User: The target is a bacteriophage HNH endonuclease.

Target sequence: MPRKGTPKKTGPSQETRELVYERDGCRCARCGRHAGNGPMSIQHRRARGMGGTRQPNTNSPSNLILLCGDGVRGCHGHIEQNRAEARKAGYNIPQFVANPETIPVQYWDGRTYLLKDNGGKECLS

Starting minibinder: VAAPLTAAELAGLSPEEREQRRREALQMIREIMYEIFDSASEEMIDRLARALARKYVSITVEEAKRVIREVLREKAQ

Structure prediction before any mutation:
């Protein structure tokens, strides 16, 4: 029952989660660890505010990124605990930013990308 | 803070309101770039400026490039 354990606030759909995994090659965007080698989670780059009702792109692939671990462990936990680093590398986006598609993010391959609303990514470097 | 507008929404504003929205968008871009990039190639600047102008219809690609270059120069000293 997918509704059992689902938060009252709406997270990304299964289709969107699949797009994010495919875009990120089933690897942590930050360290490159493959999903077969440990837990993975999808992070919201711009954190959900007032339930996300006023920002329709909260669950857009451009605002979502695949990281190893969870909110306390792995790269996901690391960037949650290191907000300045996360902000500089593009994993954390300020609440005033309307379009996550315009905020570059550094990936494990040493390249910098824009994450697109359609689920793709564009290499800037 | 400047929110993205459709072209129709922008056209419905007075000239003074459109100019205010343009200035707010450029200021927001400046603040973001200060937090993220310390350096970028001209190719990266061009690609980023084009992405910004696609989303913030009140500004041009050239205005976005100018702001990005100003921030990068300031960060380099």
């Amino acid at each position: 029952m997918p509704r059992k354990g689902t938060p009252k606030k709406t997270g990304p759909s299964q289709e969107t989660r699949e797009l994010v995994y495919e875009r990120d090659g089933c690897r942590c965007a930050r360290c490159g660890r493959h999903a077969g080698n440990g837990p993975m989670s999808i992070q919201h780059r711009r954190a959900r505010g007032m339930g996300g009702t006023r920002q329709p792109n909260t669950n857009s692939p451009s605002n979502l990124i695949l990281l190893c671990g969870d909110g306390v462990r792995g790269c996901h936990g690391h960037i949650e605990q290191n907000r300045a680093e996360a902000r500089k590398a593009g994993y954390n986006i300020p609440q005033f930013v309307a379009n996550p598609e315009t905020i570059p993010v550094q990936y494990w391959d040493g390249r910098t990308y824009l994450l697109k609303d359609n689920g793709g990514k564009e290499c800037l470097s | 803070v400047a929110a993205p507008l459709t072209a129709a929404e922008l056209a419905g504003l007075s000239p003074e309101e459109r100019e205010q929205r343009r200035r707010e968008a450029l200021q927001m871009i400046r603040e973001i770039m200060y937090e993220i990039f310390d350096s970028a190639s001209e190719e990266m600047i061009d690609r980023l400026a084009r992405a910004l102008a696609r989303k913030y219809v009140s500004i041009t690609v050239e205005e976005a490039k100018r702001v990005i270059r100003e921030v990068l120069r300031e960060k380099a000293q």

Reply: Every binding verdict here rests on predicted structures, so structures and outcomes alike are computed rather than measured.

User: Binder Val1 and Phe37, both in loops, touch target Phe96 and Pro104 respectively, while helix 3's Arg47 touches target Leu124 and hydrogen-bonds to the Cys123 backbone. Is predicted binding gained or reduced with V1A+F37Y+R47N?

Reply: Greatly reduced, so the starting design stays the reference. No reliable complex emerges, and the blame can't be assigned to any one mutation.

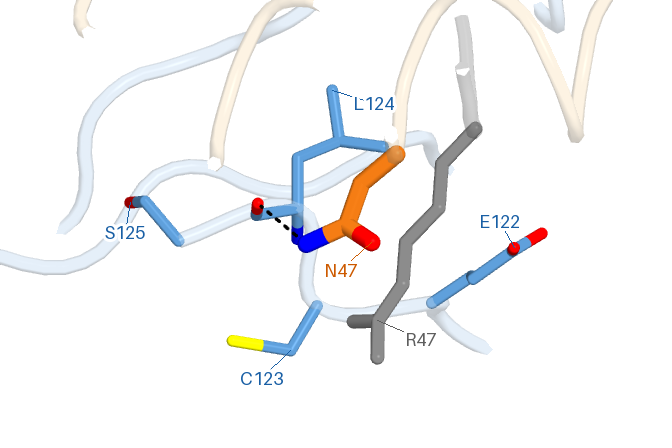
R47N beside target Cys123 and Leu124, with the old side chain gray, the new one orange and target residues blue. Throughout, dashed lines are the polar contacts of just the one model drawn; a bond that most other predictions lack is treated as absent in the text.

User: Ile36, in binder helix 2, grazes target Arg87, Lys88, Ile103 and Pro104. If the reference acquires I36E, which way does predicted binding move?

Reply: Far downward. The binder has no dependable placement, perhaps because a carboxylate is costly to bury beside nonpolar Ile103 and Pro104.

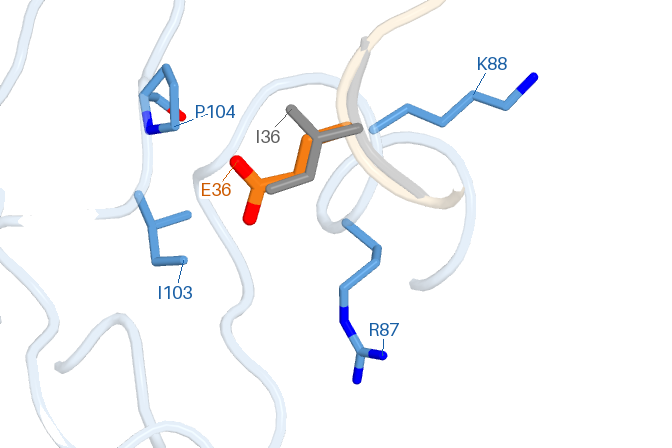
I36E laid onto the earlier pose, near target Arg87, Lys88, Ile103 and Pro104.

User: I'm tempted to drop I36W, at that same lightly touching position. Would I miss a better binder?

Reply: Yes, it's predicted to bind better and becomes the reference. Trp36 rests against target Arg87, Lys88, Pro94, Ile103 and Pro104, and hydrogen-bonds to the Arg87 backbone. Its broad ring probably fills space that isoleucine leaves empty, outweighing the loss of binder Glu35's salt bridge to Arg87.

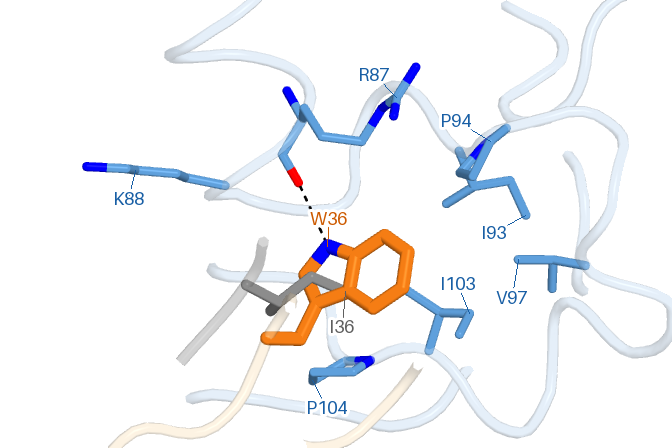
I36W among target Arg87, Lys88, Pro94, Ile103 and Pro104.

User: W36V+M44V+R54K replaces that tryptophan and two helix 3 residues: Met44, which touches target Leu124, and Arg54, which pairs with target Glu122. Is binding gained or reduced?

Reply: Sharply reduced, in the prediction. Val36 reaches only target Ile103 and Lys54 loses the salt bridge, though Val44 still meets Leu124. The lost ring is a plausible cause, but this mutant doesn't isolate it.

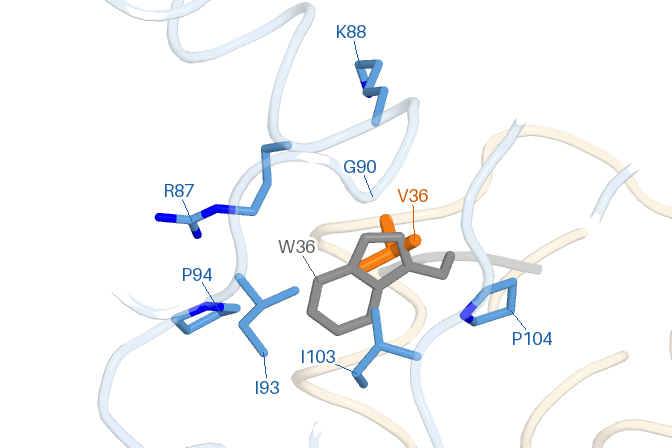
W36V with target Arg87, Pro94, Ile103 and Pro104.

User: Suppose the reference acquires W36Y+R47K+L52Y, changing Trp36 along with helix 3's Arg47, bonded to the target's Cys123 backbone, and Leu52, against target Thr102. Where does binding go?

Reply: Downward, the prediction says. Tyr36 and Lys47 keep the backbone hydrogen bonds and Tyr52 still meets Thr102, but Tyr36 misses target Pro94. That may matter, although any of the three could contribute.

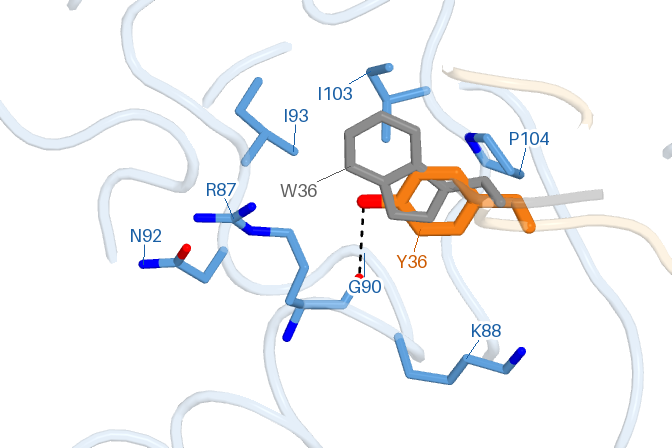
W36Y near target Arg87, Lys88, Ile103 and Pro104.

User: Met28, in binder helix 2, lies against target Phe96. Would dropping M28Q mean missing a better binder?

Reply: No, predicted binding declines. Gln28 hydrogen-bonds to the backbone of target Phe96 and Ala98 but gives up the nonpolar contact, and binder Pro4 leaves Ala98. The new bonds may not repay the cost of stripping water from an amide.

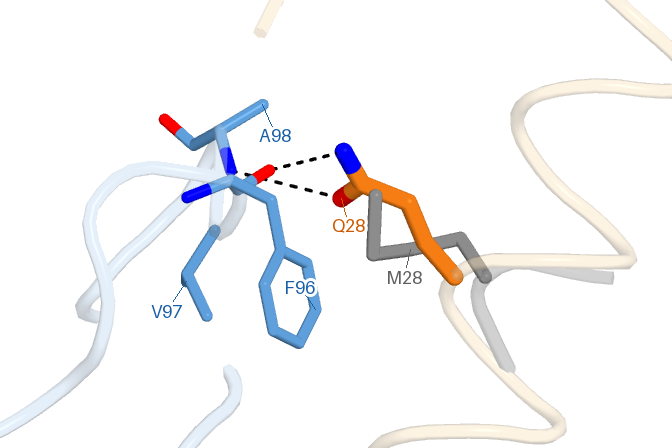
M28Q beside target Phe96, Val97 and Ala98.

User: Glu43, in binder helix 3, has no lasting contact with the target. Is binding gained or reduced with E43R?

Reply: Reduced, as modelled. Arg43 only brushes target Ser125, while binder Pro4 and Tyr56 lose their packing against target Ala98 and Asn99 respectively. The local contacts don't explain those distant losses.

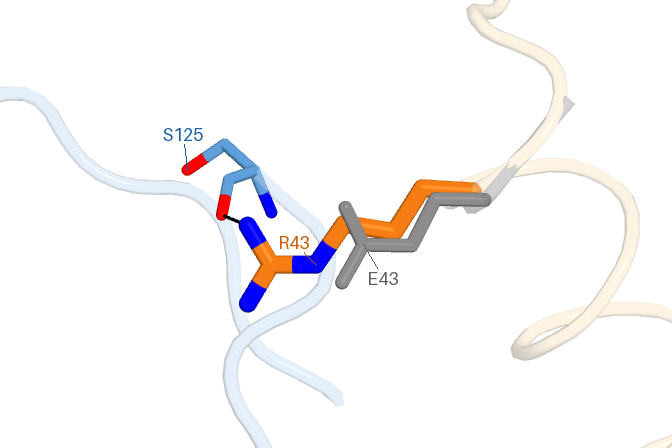
E43R near target Ser125.

User: If the reference acquires W36A, removing the ring that spans target Arg87 to Pro104, which way does binding move?

Reply: Steeply downward, by prediction, with no trustworthy bound arrangement. A methyl group can supply neither the ring's surface nor its hydrogen bond, so this single mutation points to Trp36 as an anchor.

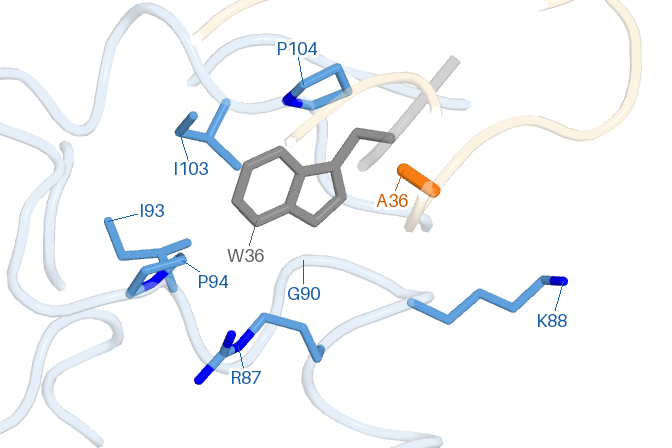
W36A among target Arg87, Pro94, Ile103 and Pro104.

User: Helix 3's Leu48 and Ala51 skim target Thr102 and Leu114, and binder loop residue Tyr56 touches and hydrogen-bonds to target Asn99. Would skipping L48I+A51V+Y56V cost me a better binder?

Reply: No, computed binding falls heavily, and the complex is too uncertain to read. Beta-branched residues may strain the helix, and valine can't make tyrosine's hydrogen bond, but these effects aren't separated.

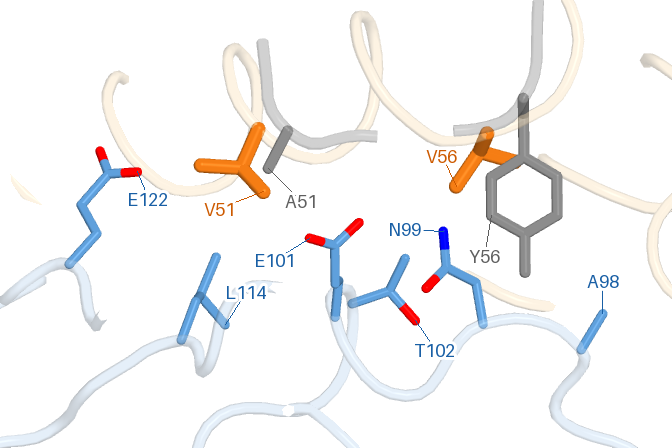
A51V+Y56V near target Asn99, Thr102 and Leu114.

User: Binder Ala2, in the opening loop, has no stable partner, while helix 2's Met28 and Glu31 touch target Phe96. Is binding gained or reduced with A2M+M28Q+E31L?

Reply: Gained, in the prediction, making this the new reference. Met2 grazes target Ala98, Leu31 lies on Phe96, and Gln28 both touches Phe96 and bonds to its backbone. Since M28Q alone hurts, the benefit presumably needs at least one of its companions. Leucine plausibly suits the aromatic ring better than glutamate does.

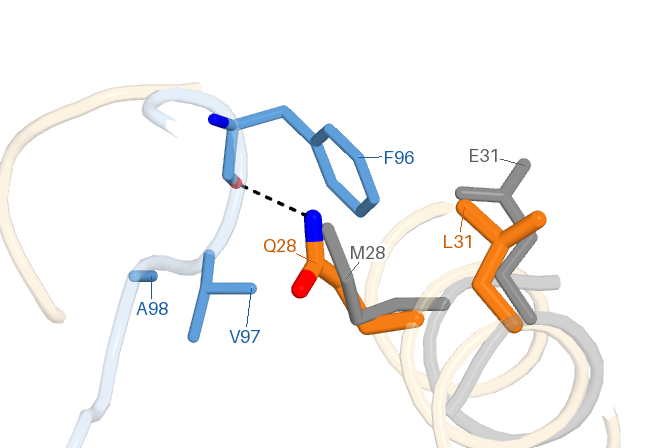
M28Q+E31L beside target Phe96, Val97 and Ala98.

User: Binder Leu31 now touches target Phe96, binder Met44 touches target Leu124, and binder Arg54 sits near the target's like-charged Lys116. Where would L31Y+M44Y+R54Y move binding?

Reply: Far downward is the expectation. No convincing complex forms. Three bulky rings may crowd the interface, but there are no contacts to confirm that.

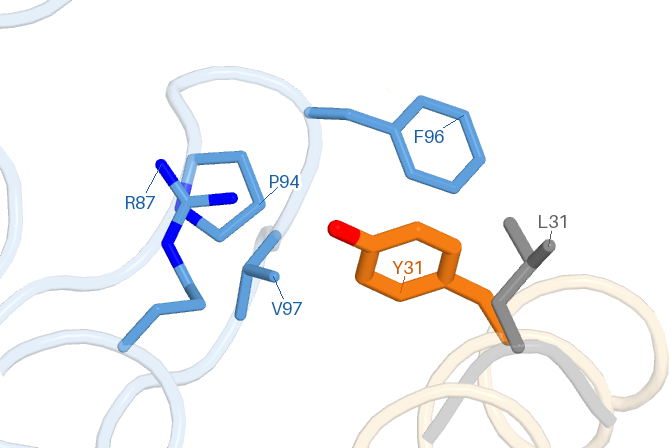
L31Y near target Arg87, Pro94, Phe96 and Val97.

User: Binder Met2 only brushes target Ala98. I'm tempted to drop M2R. Would I miss a better binder?

Reply: Yes, predicted binding improves, and this becomes the reference. Arg2 merely grazes target Gln55 and Ala98, but binder Val1 gains a backbone hydrogen bond to Gln55 and binder Pro4 returns to Ala98. The benefit may come indirectly, from a better seated loop.

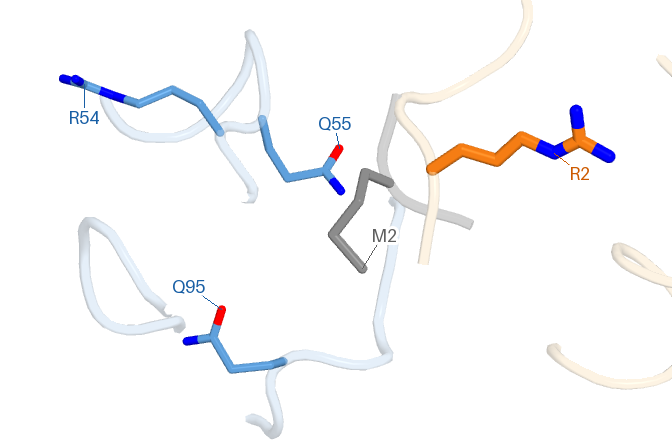
M2R near target Arg54, Gln55 and Gln95.

User: Ala51, in binder helix 3, lightly touches target Thr102 and Leu114. Is binding gained or reduced with A51L?

Reply: Reduced, as computed. Leu51 presses on target Glu101 and Thr102, but binder Arg54 loses its salt bridge to Glu101, and binder Val1 lets go of target Gln55 and Ala98. Other contacts form, so the added bulk may be shifting the binder into a poorer fit.

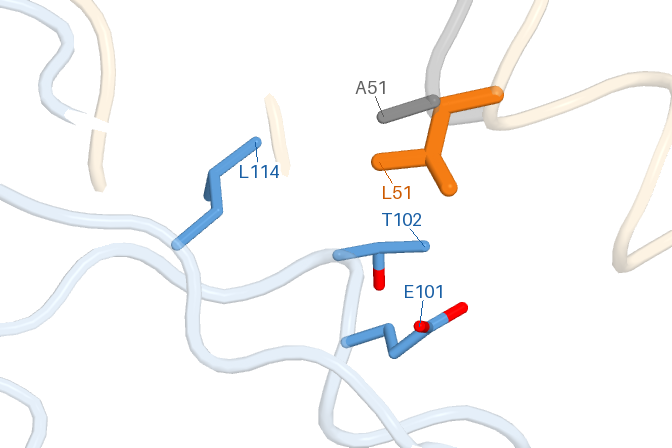
A51L beside target Glu101, Thr102 and Leu114.

User: If the reference acquires L31E, replacing the leucine on target Phe96, which way does binding move?

Reply: Downward, according to the prediction. Glu31 still touches Phe96, so the difference probably lies in chemistry: a nonpolar side chain covers that ring more favorably than a charged one.

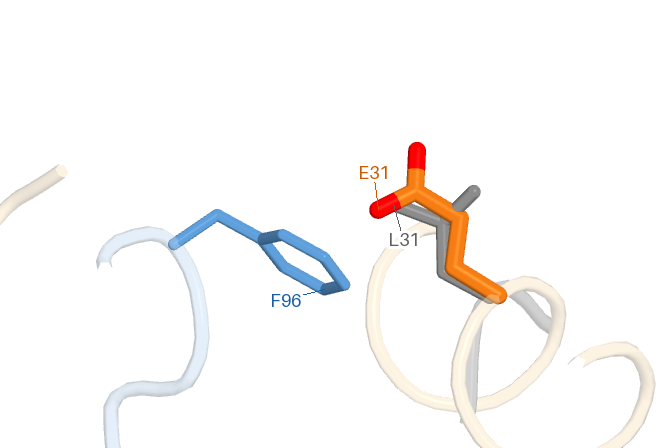
L31E beside target Phe96.

User: Pro4, in the binder's opening loop, nestles against target Pro56, Ala98 and Asn99. Would leaving out P4T mean missing a better binder?

Reply: No, modelled binding weakens. Thr4 hydrogen-bonds to Asn99 but loses proline's packing, and binder Val1 loses target Gln55, Phe96 and Ala98. Proline's rigidity probably holds this loop in place.

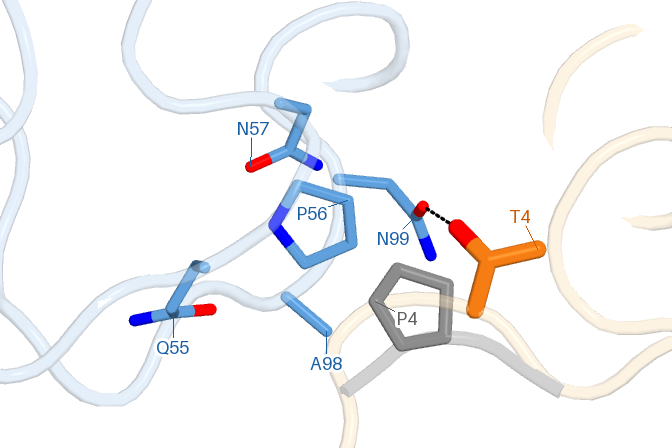
P4T among target Gln55, Pro56, Ala98 and Asn99.

User: Binder Trp36 now touches target Arg87, Pro94, Ile103 and Pro104 and bonds to the Arg87 backbone. Is binding gained or reduced with W36Y alone?

Reply: Greatly reduced, by prediction. Tyr36 touches the same residues, but its hydrogen bond goes to the target's Asn92 backbone. Tryptophan's larger ring may fit more closely, though the contacts don't fully explain so large a drop.

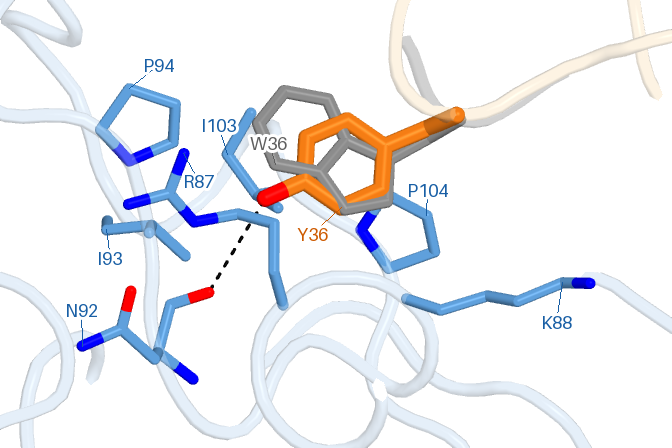
W36Y with target Arg87, Asn92, Pro94, Ile103 and Pro104.

User: Which design is best overall?

Reply: The one carrying A2R+M28Q+E31L+I36W relative to the start. It is predicted to bind far better, with a confidently modelled interface.

Final sequence: VRAPLTAAELAGLSPEEREQRRREALQQIRLIMYEWFDSASEEMIDRLARALARKYVSITVEEAKRVIREVLREKAQ

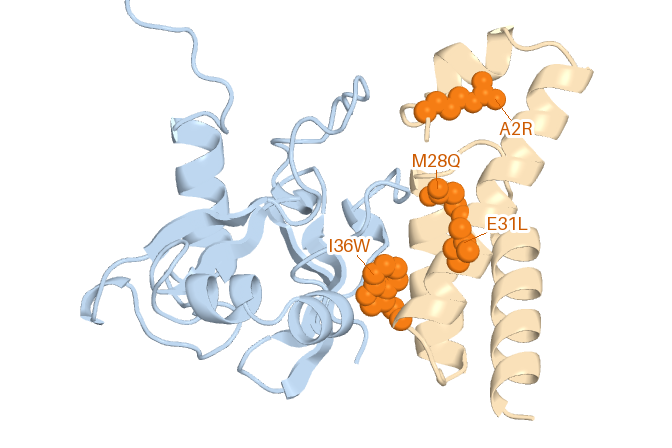
The final complex, with the target pale blue, the binder pale orange and side chains that differ from the start as orange spheres.

User: What does this target want from a binder?

Reply: Above all, the predictions favor tryptophan at binder position 36, lying against target Pro94, Ile103 and Pro104 and bonded to the Arg87 backbone. They favor nonpolar leucine at 31 against target Phe96, and an opening loop with Arg2 and Pro4 near target Gln55, Pro56 and Ala98. Binder Gln28 bonds to the target backbone, but succeeds only alongside other mutations.

The best design also keeps binder Phe37 and Met44 on target Leu124, Arg47 bonded to target Cys123, Leu52 and Tyr56 on target Thr102, and positive Arg54 and Lys55 paired with target Glu101, though none of these is tested singly.

The predictions disfavor smaller or charged residues at 36, even tyrosine, along with glutamate at 31, threonine at 4, arginine at 43 and leucine's bulk at 51. They also disfavor trading nonpolar packing for a new hydrogen bond, as seen at positions 4 and 28.